How a nanobody fits a bacterial peptidyl-prolyl cis-trans isomerase

The surface that this nanobody covers on its target, a bacterial peptidyl-prolyl cis-trans isomerase, is a pocket of aromatic and aliphatic side chains, bordered by loops that offer arginines and exposed backbone. Every structure and binding outcome here comes from computation rather than experiment.

Target sequence: MSRQKLPSGLKIKDTQVGTGAVAERGKLVTIHYRCWQNKGESCGNSHETGQPYSFILGRRQAIAGLEYGVEGMKIGGIRQIVVSPHLAYGKNKVAGLPANAALRFEIELLNIQSPDPHQIPTTK

Starting nanobody: QVQLQESGGGLVQAGGSLTLSCAVSGLTFSNYDFGWFRQAPGKEREFVAAINSSGDSTYYTDSVKGRFTISRDNAKNTVFLQMNSLKPEDTAVYYCAAVRSFPFVDYESPDAYDYWGQGTQVTVSS

Computed backbone of the complex, before any changes:
Amino acid sequence: MSRQKLPSGLKIKDTQVGTGAVAERGKLVTIHYRCWQNKGESCGNSHETGQPYSFILGRRQAIAGLEYGVEGMKIGGIRQIVVSPHLAYGKNKVAGLPANAALRFEIELLNIQSPDPHQIPTTK
Amino acid sequence: QVQLQESGGGLVQAGGSLTLSCAVSGLTFSNYDFGWFRQAPGKEREFVAAINSSGDSTYYTDSVKGRFTISRDNAKNTVFLQMNSLKPEDTAVYYCAAVRSFPFVDYESPDAYDYWGQGTQVTVSS
Repeated sequence: MSRQKLPSGLKIKDTQVGTGAVAERGKLVTIHYRCWQNKGESCGNSHETGQPYSFILGRRQAIAGLEYGVEGMKIGGIRQIVVSPHLAYGKNKVAGLPANAALRFEIELLNIQSPDPHQIPTTK
Repeated sequence: QVQLQESGGGLVQAGGSLTLSCAVSGLTFSNYDFGWFRQAPGKEREFVAAINSSGDSTYYTDSVKGRFTISRDNAKNTVFLQMNSLKPEDTAVYYCAAVRSFPFVDYESPDAYDYWGQGTQVTVSS
């Protein structure tokens, strides 16, 4: 199966390919995730909190590496990604992450919905 | 109905200081992250600063680091931007923006934000 062109600094490996609907831009996606830094420090684990994370794909609400990493997953899929700093927070320190942090995720796509029209931003 | 209202803009000499305020209503303030953006005539709206819901993480564009400080007062539902050592290139309309707090928000992206203020003009004379 052919790979789509990925942005520089994002690596993707599907550890389980889902069988359901495909995550497309404009859809509200719901994921479980585990996040860690290169040395293994955790940056979050939605399985432990029991709180899945939802966002509108393609809205640039989440960091670019996570948005590109989820795009194209199918419901039930599990995907590992490596996100270089420029697709995350770059030189900035954000809540428990050092500057220039590369982030690693394991993502499980749980659900895809059409968003409520009021959830789609109107940029001006 | 959510409203963000900026104030505190004006005319200031280069090297001077201003404090911008963003009064927020119609949302649960503590559930939101906030950003400041600015737009000079003929240019795209650009990111200035952001602050997370707890206030323990701040994020600045390189050109304002060390000069601007974003803060929030959850008791007053107000976001602030302290601007020191102002330069003529800081001249712009400054906008406050709000986004529901989520893990890994892309703070630099205008499209990440759900609500926007009307803006306040800052003019820095040389």

Numbering is sequential along each chain, without an antibody scheme. The binder's CDR3 loop lies across the pocket, while CDR2 meets the target's Asn92 and Ala95. Each design changes the reference, meaning the best binder so far, and is compared with it. Changed residues always belong to the binder, and the residues they contact belong to the target.

Design 1. Glutamine goes in place of Phe104 and arginine in place of Asp111. Phe104 fills the pocket among the target's Tyr33, Cys35, Ile63, Leu66, Leu103 and Phe105, and Asp111 hydrogen-bonds through its backbone to Arg59. The complex is likely looser than the reference's. No reliable pose emerges. A polar group in a greasy pocket and a positive charge beside Arg59 are both plausible causes.

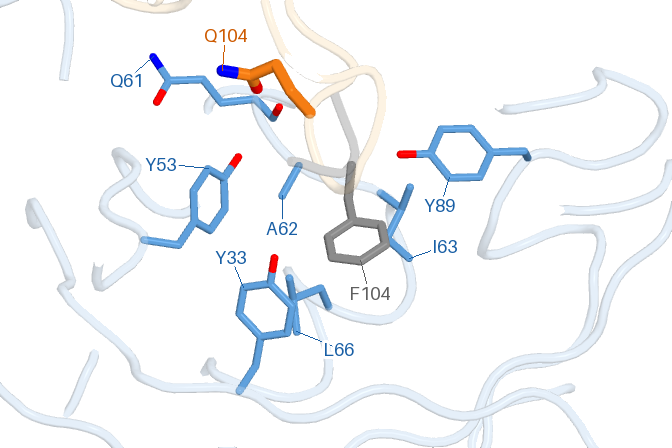
Glutamine in place of Phe104 near the target's Tyr33, Ile63 and Leu66, with the old side chain gray, the new one orange and target residues blue. Each close-up shows one of several predicted models, with close polar atoms joined by dashes; the description keeps to bonds found in a majority of the models.

Design 2. Aspartate in place of Phe102, which rests on Tyr53, comes with glycine in place of the pocket residue Phe104. The predicted call is little change in binding, so the reference stays. The binder shifts, Gly104 keeps only the backbone hydrogen bond to Ile63, and Asp102 touches Tyr33 and Tyr53, hydrogen-bonding to the former. That bond may offset some lost packing, but the contacts do not fully explain the tie.

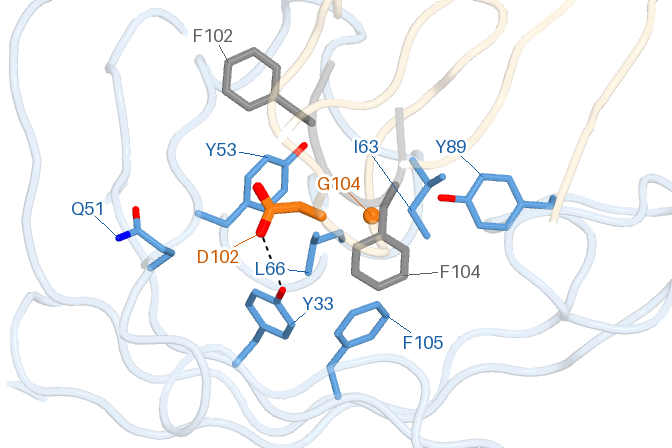
Glycine in place of Phe104 and aspartate in place of Phe102, with the target's Tyr33, Tyr53 and Ile63.

Design 3. Aspartate goes in place of Ser109, which lies against Arg60 and hydrogen-bonds to its backbone. This change compromises predicted affinity. The model finds no dependable pose, leaving the cause uncertain. An acid beside two arginines looks attractive, but it may be unable to replace the hydroxyl's bond to backbone.

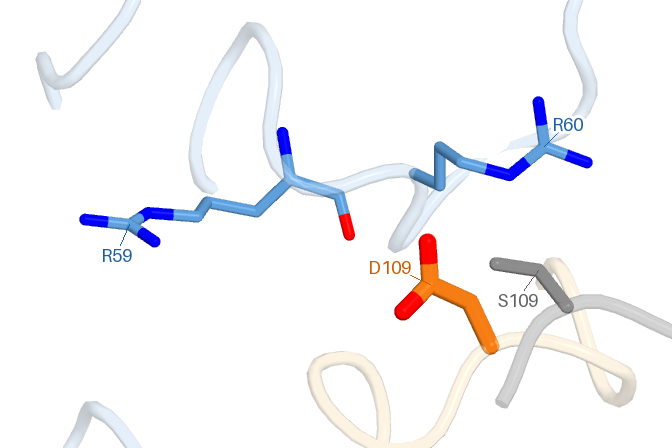
Aspartate in place of Ser109, beside the target's Arg59 and Arg60.

Design 4. Arginine goes in place of both Ser57, which touches Ala95 and bonds to its backbone, and Ser109, the partner of Arg60. Per the model, the pair probably impairs recognition of the target. The binder's placement is uncertain. Either long side chain could crowd a site that suits serine, and Arg109 may be repelled by the target's arginines.

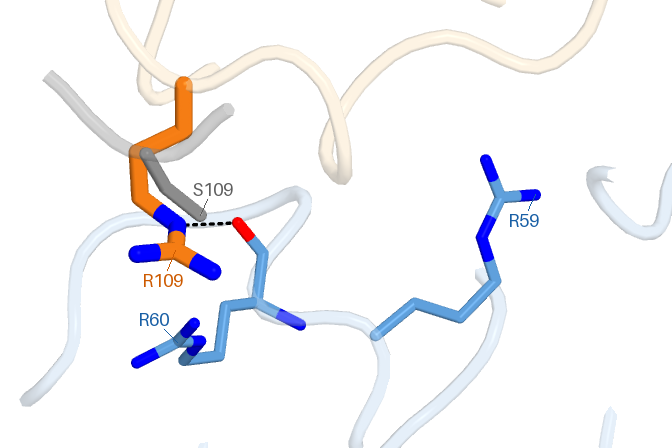
Arginine in place of Ser109, with the target's Arg59 and Arg60.

Design 5. Serine goes in place of Asp106, which contacts Ala62 and shares a backbone hydrogen bond with Gln61. In predicted binding, this is neither a gain nor a loss, and the reference stands. Serine keeps both contacts, suggesting that the negative charge contributes little.

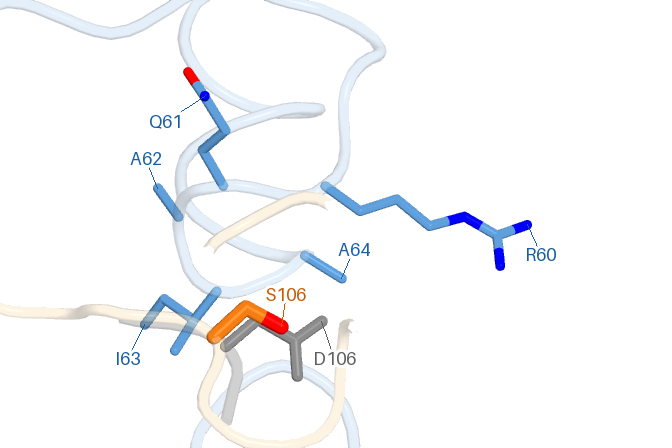
Serine in place of Asp106, alongside the target's Gln61 and Ala62.

Design 6. Valine in place of Pro103, which leans on Tyr53, accompanies threonine in place of Val105, whose backbone bonds to Tyr89. The resulting complex is likely looser. No convincing pose is found. Losing proline may relax the loop, or threonine may be too polar here, and the two effects cannot be separated.

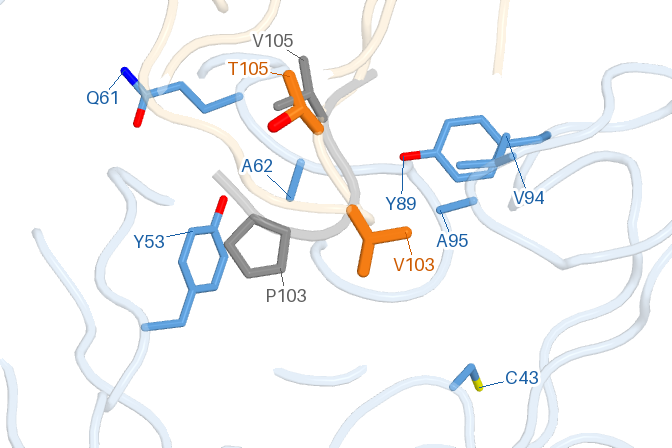
Valine in place of Pro103 and threonine in place of Val105, near the target's Tyr53 and Tyr89.

Design 7. Leucine alone goes in place of Val105, the backbone partner of Tyr89. The prediction is enhanced binding, and this becomes the reference. The bond to Tyr89 persists, and the binder's Phe104 gains contact with Cys43, although its Tyr59 no longer presses on Asn92. Leucine adds no contact itself, so it may help by adjusting how the loop sits.

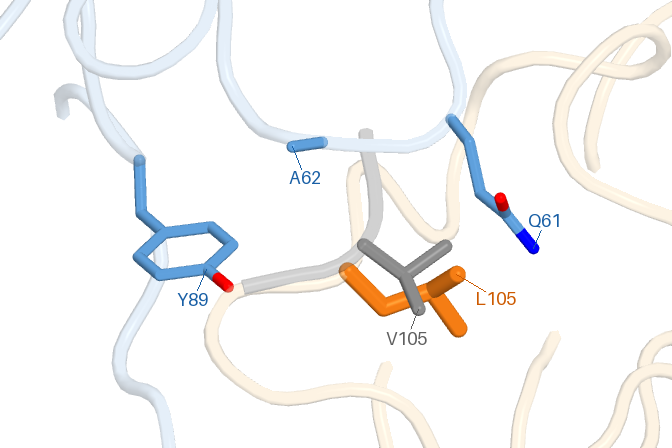
Leucine in place of Val105, with the target's Gln61, Ala62 and Tyr89.

Design 8. Tryptophan in place of Leu105, still bonded to Tyr89, is paired with asparagine in place of Glu108, which grazes Asn92. Predicted affinity is roughly conserved, and neither change is kept. Trp105 retains its backbone bond and reaches Phe55, Gln61 and Ala62, while Asn108 remains peripheral. The binder's Phe104 loses Cys43 and a backbone bond to Tyr89, so gains and losses may cancel.

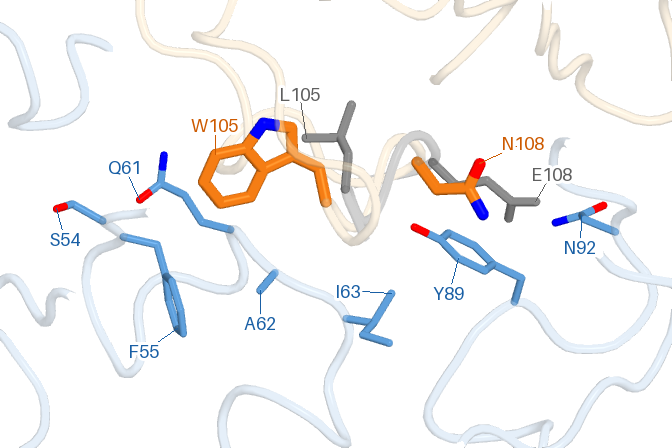
Tryptophan in place of Leu105 and asparagine in place of Glu108, with the target's Phe55, Tyr89 and Asn92.

Design 9. Leucine goes in place of Tyr59, now resting on Val94, and asparagine in place of Asp106, beside Gln61 and Ala62. Per the model, recognition is probably greatly enhanced, and both changes enter the reference. Leu59 touches Asn92 as well as Val94. Asn106 keeps the old contacts and adds a hydrogen bond to the backbone of Arg60, plausibly because an amide can donate where a carboxylate cannot. Either change, or both, could account for the gain.

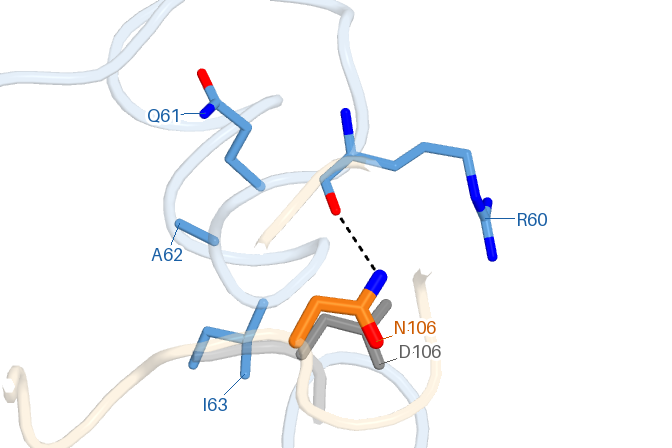
Asparagine in place of Asp106, next to the target's Arg60, Gln61 and Ala62.

Design 10. Tyrosine goes in place of Phe102, now against Tyr33, Tyr53 and Leu66, and valine in place of Ala112, which touches Gln61. In predicted binding, this is a step backward. Val112 still meets Gln61, but Tyr102 keeps only Tyr53. The binder's Pro103 gains contact with Tyr53, while its Phe104 loses the target's Cys43 and Leu103. The added hydroxyl may unsettle the nonpolar packing, though valine could share the blame.

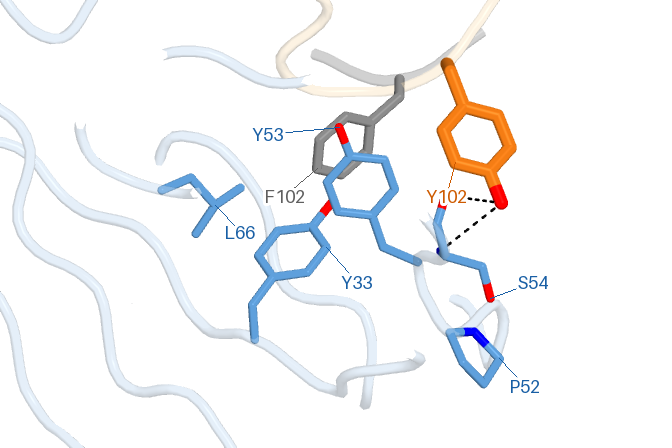
Tyrosine in place of Phe102, among the target's Tyr33, Tyr53 and Leu66.

Design 11. Tryptophan goes in place of Pro103, whose backbone now bonds to Tyr89. The complex is likely much looser than the reference's. Trp103 keeps that bond and reaches Cys43, Gly44, Ala95 and Leu97, while the binder's Leu59 loses Val94. Added contact does not guarantee a better fit: as in design 6, the loop may miss proline's rigidity.

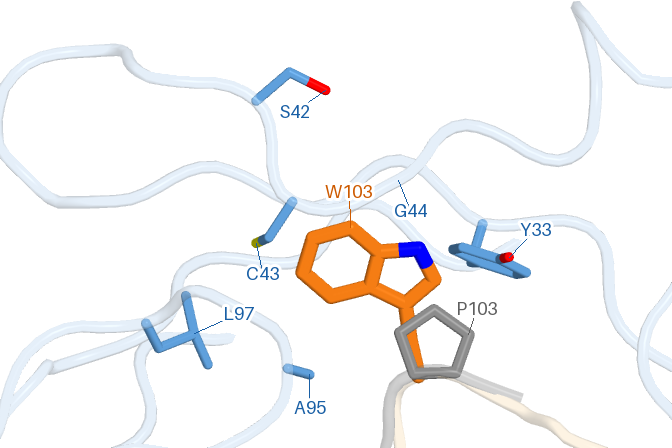
Tryptophan in place of Pro103, near the target's Cys43, Gly44, Ala95 and Leu97.

Design 12. Lysine goes in place of Asn106, which engages Arg60, Gln61 and Ala62. The predicted call is reduced binding. Lysine retains only the backbone bond to Gln61, and the binder's Phe102 loses Tyr33 and Leu66. Since aspartate, serine and asparagine all fit against Ala62, lysine is probably too long, and its charge may be unwelcome near Arg60.

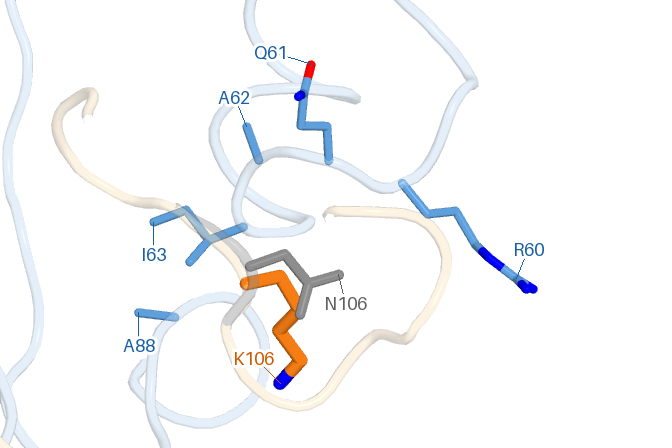
Lysine in place of Asn106, with the target's Arg60, Gln61 and Ala62.

Design 13. Isoleucine goes in place of both Val99, which has no lasting target contact, and Leu105, bonded to Tyr89. Together they improve predicted affinity and give a new reference. Ile99 just brushes Gln61, and Ile105 keeps the backbone bond. The binder's Phe102 trades Tyr33 and Leu66 for Phe55, Gln61 and Ala62. The benefit may come from repacking the loop, but neither change can be credited alone.

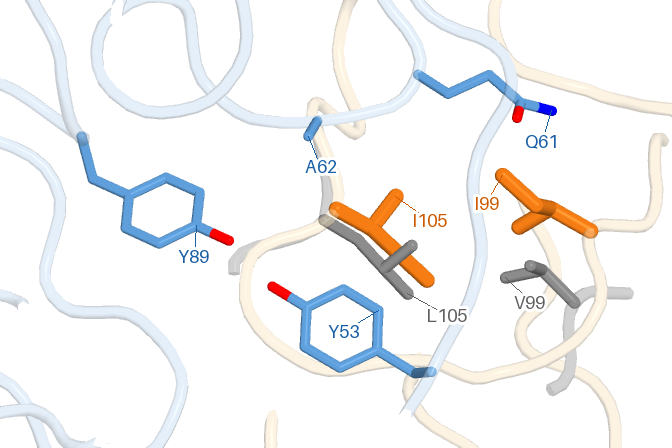
Isoleucine in place of Leu105 and Val99, near the target's Tyr53, Gln61 and Tyr89.

Design 14. Serine goes in place of Ala112, which touches Gln61 and bonds to it through backbone, and glutamine in place of Asp114, which forms a salt bridge with Arg59 and a hydrogen bond with Gln61. Per the model, recognition is probably severely impaired. Ser112 bonds to the backbone of Arg60 instead, Gln114 holds no stable contact, and the binder's Asp111 and Tyr113 lose their backbone bonds to Arg59. Removing the charge plausibly releases this whole stretch, though serine may contribute.

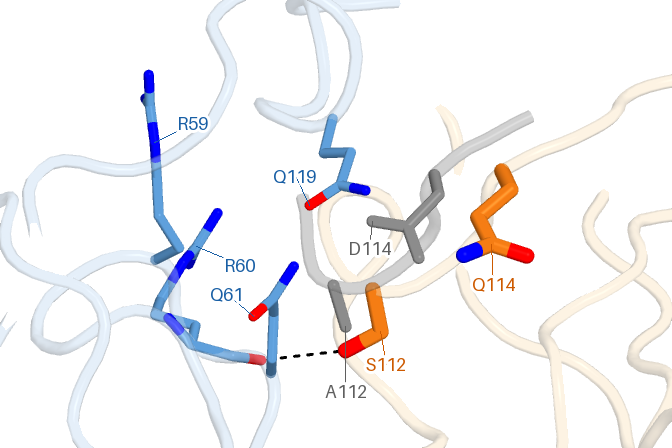
Serine in place of Ala112 and glutamine in place of Asp114, with the target's Arg59, Arg60 and Gln61.

Design 15. Tryptophan goes in place of Phe102, nestled against Tyr53, Phe55, Gln61 and Ala62, and asparagine in place of Ser109, now only skimming Arg60. In predicted binding, this is a large step backward. Trp102 hydrogen-bonds to Tyr53 and exchanges Gln61 for Leu66, while Asn109 contacts Arg60 and bonds to its backbone. However, the binder's Pro103 loses its bond to Tyr53, and its Asp114 loses one to Gln61. Either larger side chain may displace its neighbours.

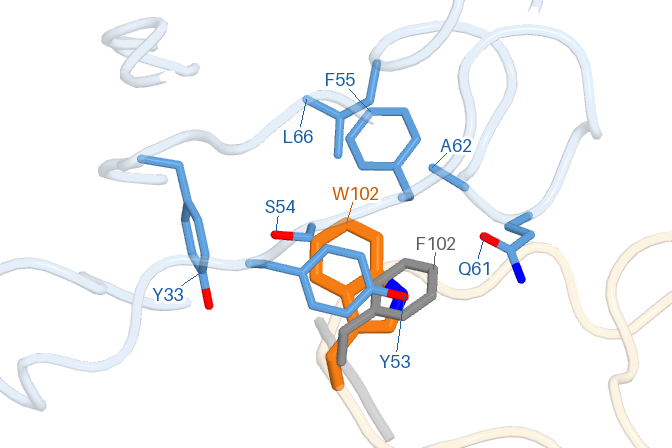
Tryptophan in place of Phe102, among the target's Tyr53, Phe55 and Leu66.

The best binder overall is design 13, which carries Leu59, Ile99, Ile105 and Asn106. It has a confidently modelled interface and is predicted to bind far better than the starting nanobody.

Final sequence: QVQLQESGGGLVQAGGSLTLSCAVSGLTFSNYDFGWFRQAPGKEREFVAAINSSGDSTLYTDSVKGRFTISRDNAKNTVFLQMNSLKPEDTAVYYCAAIRSFPFINYESPDAYDYWGQGTQVTVSS

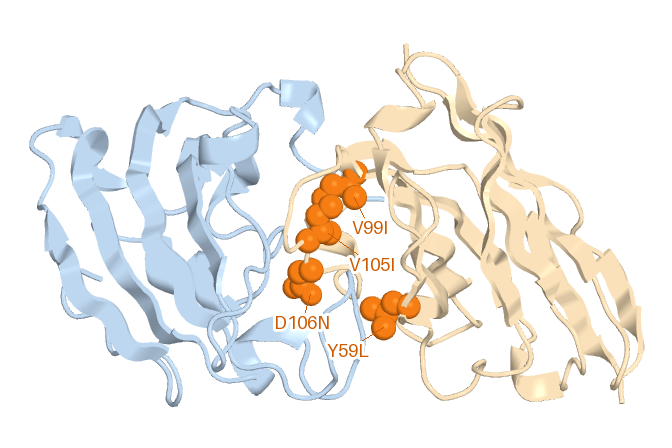
The final complex, with the target pale blue, the binder pale orange and side chains that differ from the start as orange spheres.

The predictions favor a binder that lays a nonpolar loop across the pocket and hydrogen-bonds along its rim. In the best design, the binder's Phe102 covers the target's Tyr53 and Phe55, Pro103 probably shapes the loop, and Phe104 fills the pocket, although one shifted design ties without either phenylalanine. Binder position 105 suits leucine or isoleucine, with its backbone bonded to the target's Tyr89.

At the rim, the predictions favor a short side chain at binder position 106, notably asparagine bonding to the backbone of the target's Arg60, and an aspartate at 114 facing the target's Arg59. In the binder's CDR2, Ser57 and Leu59 hold the target's loop from Asn92 to Ala95. The clearest changes to avoid, each tested alone, are tryptophan at 103, lysine at 106 and aspartate at 109. Paired changes also counsel against enlarging Phe102, replacing Ala112 or Asp114, and bringing positive charge near the target's arginines.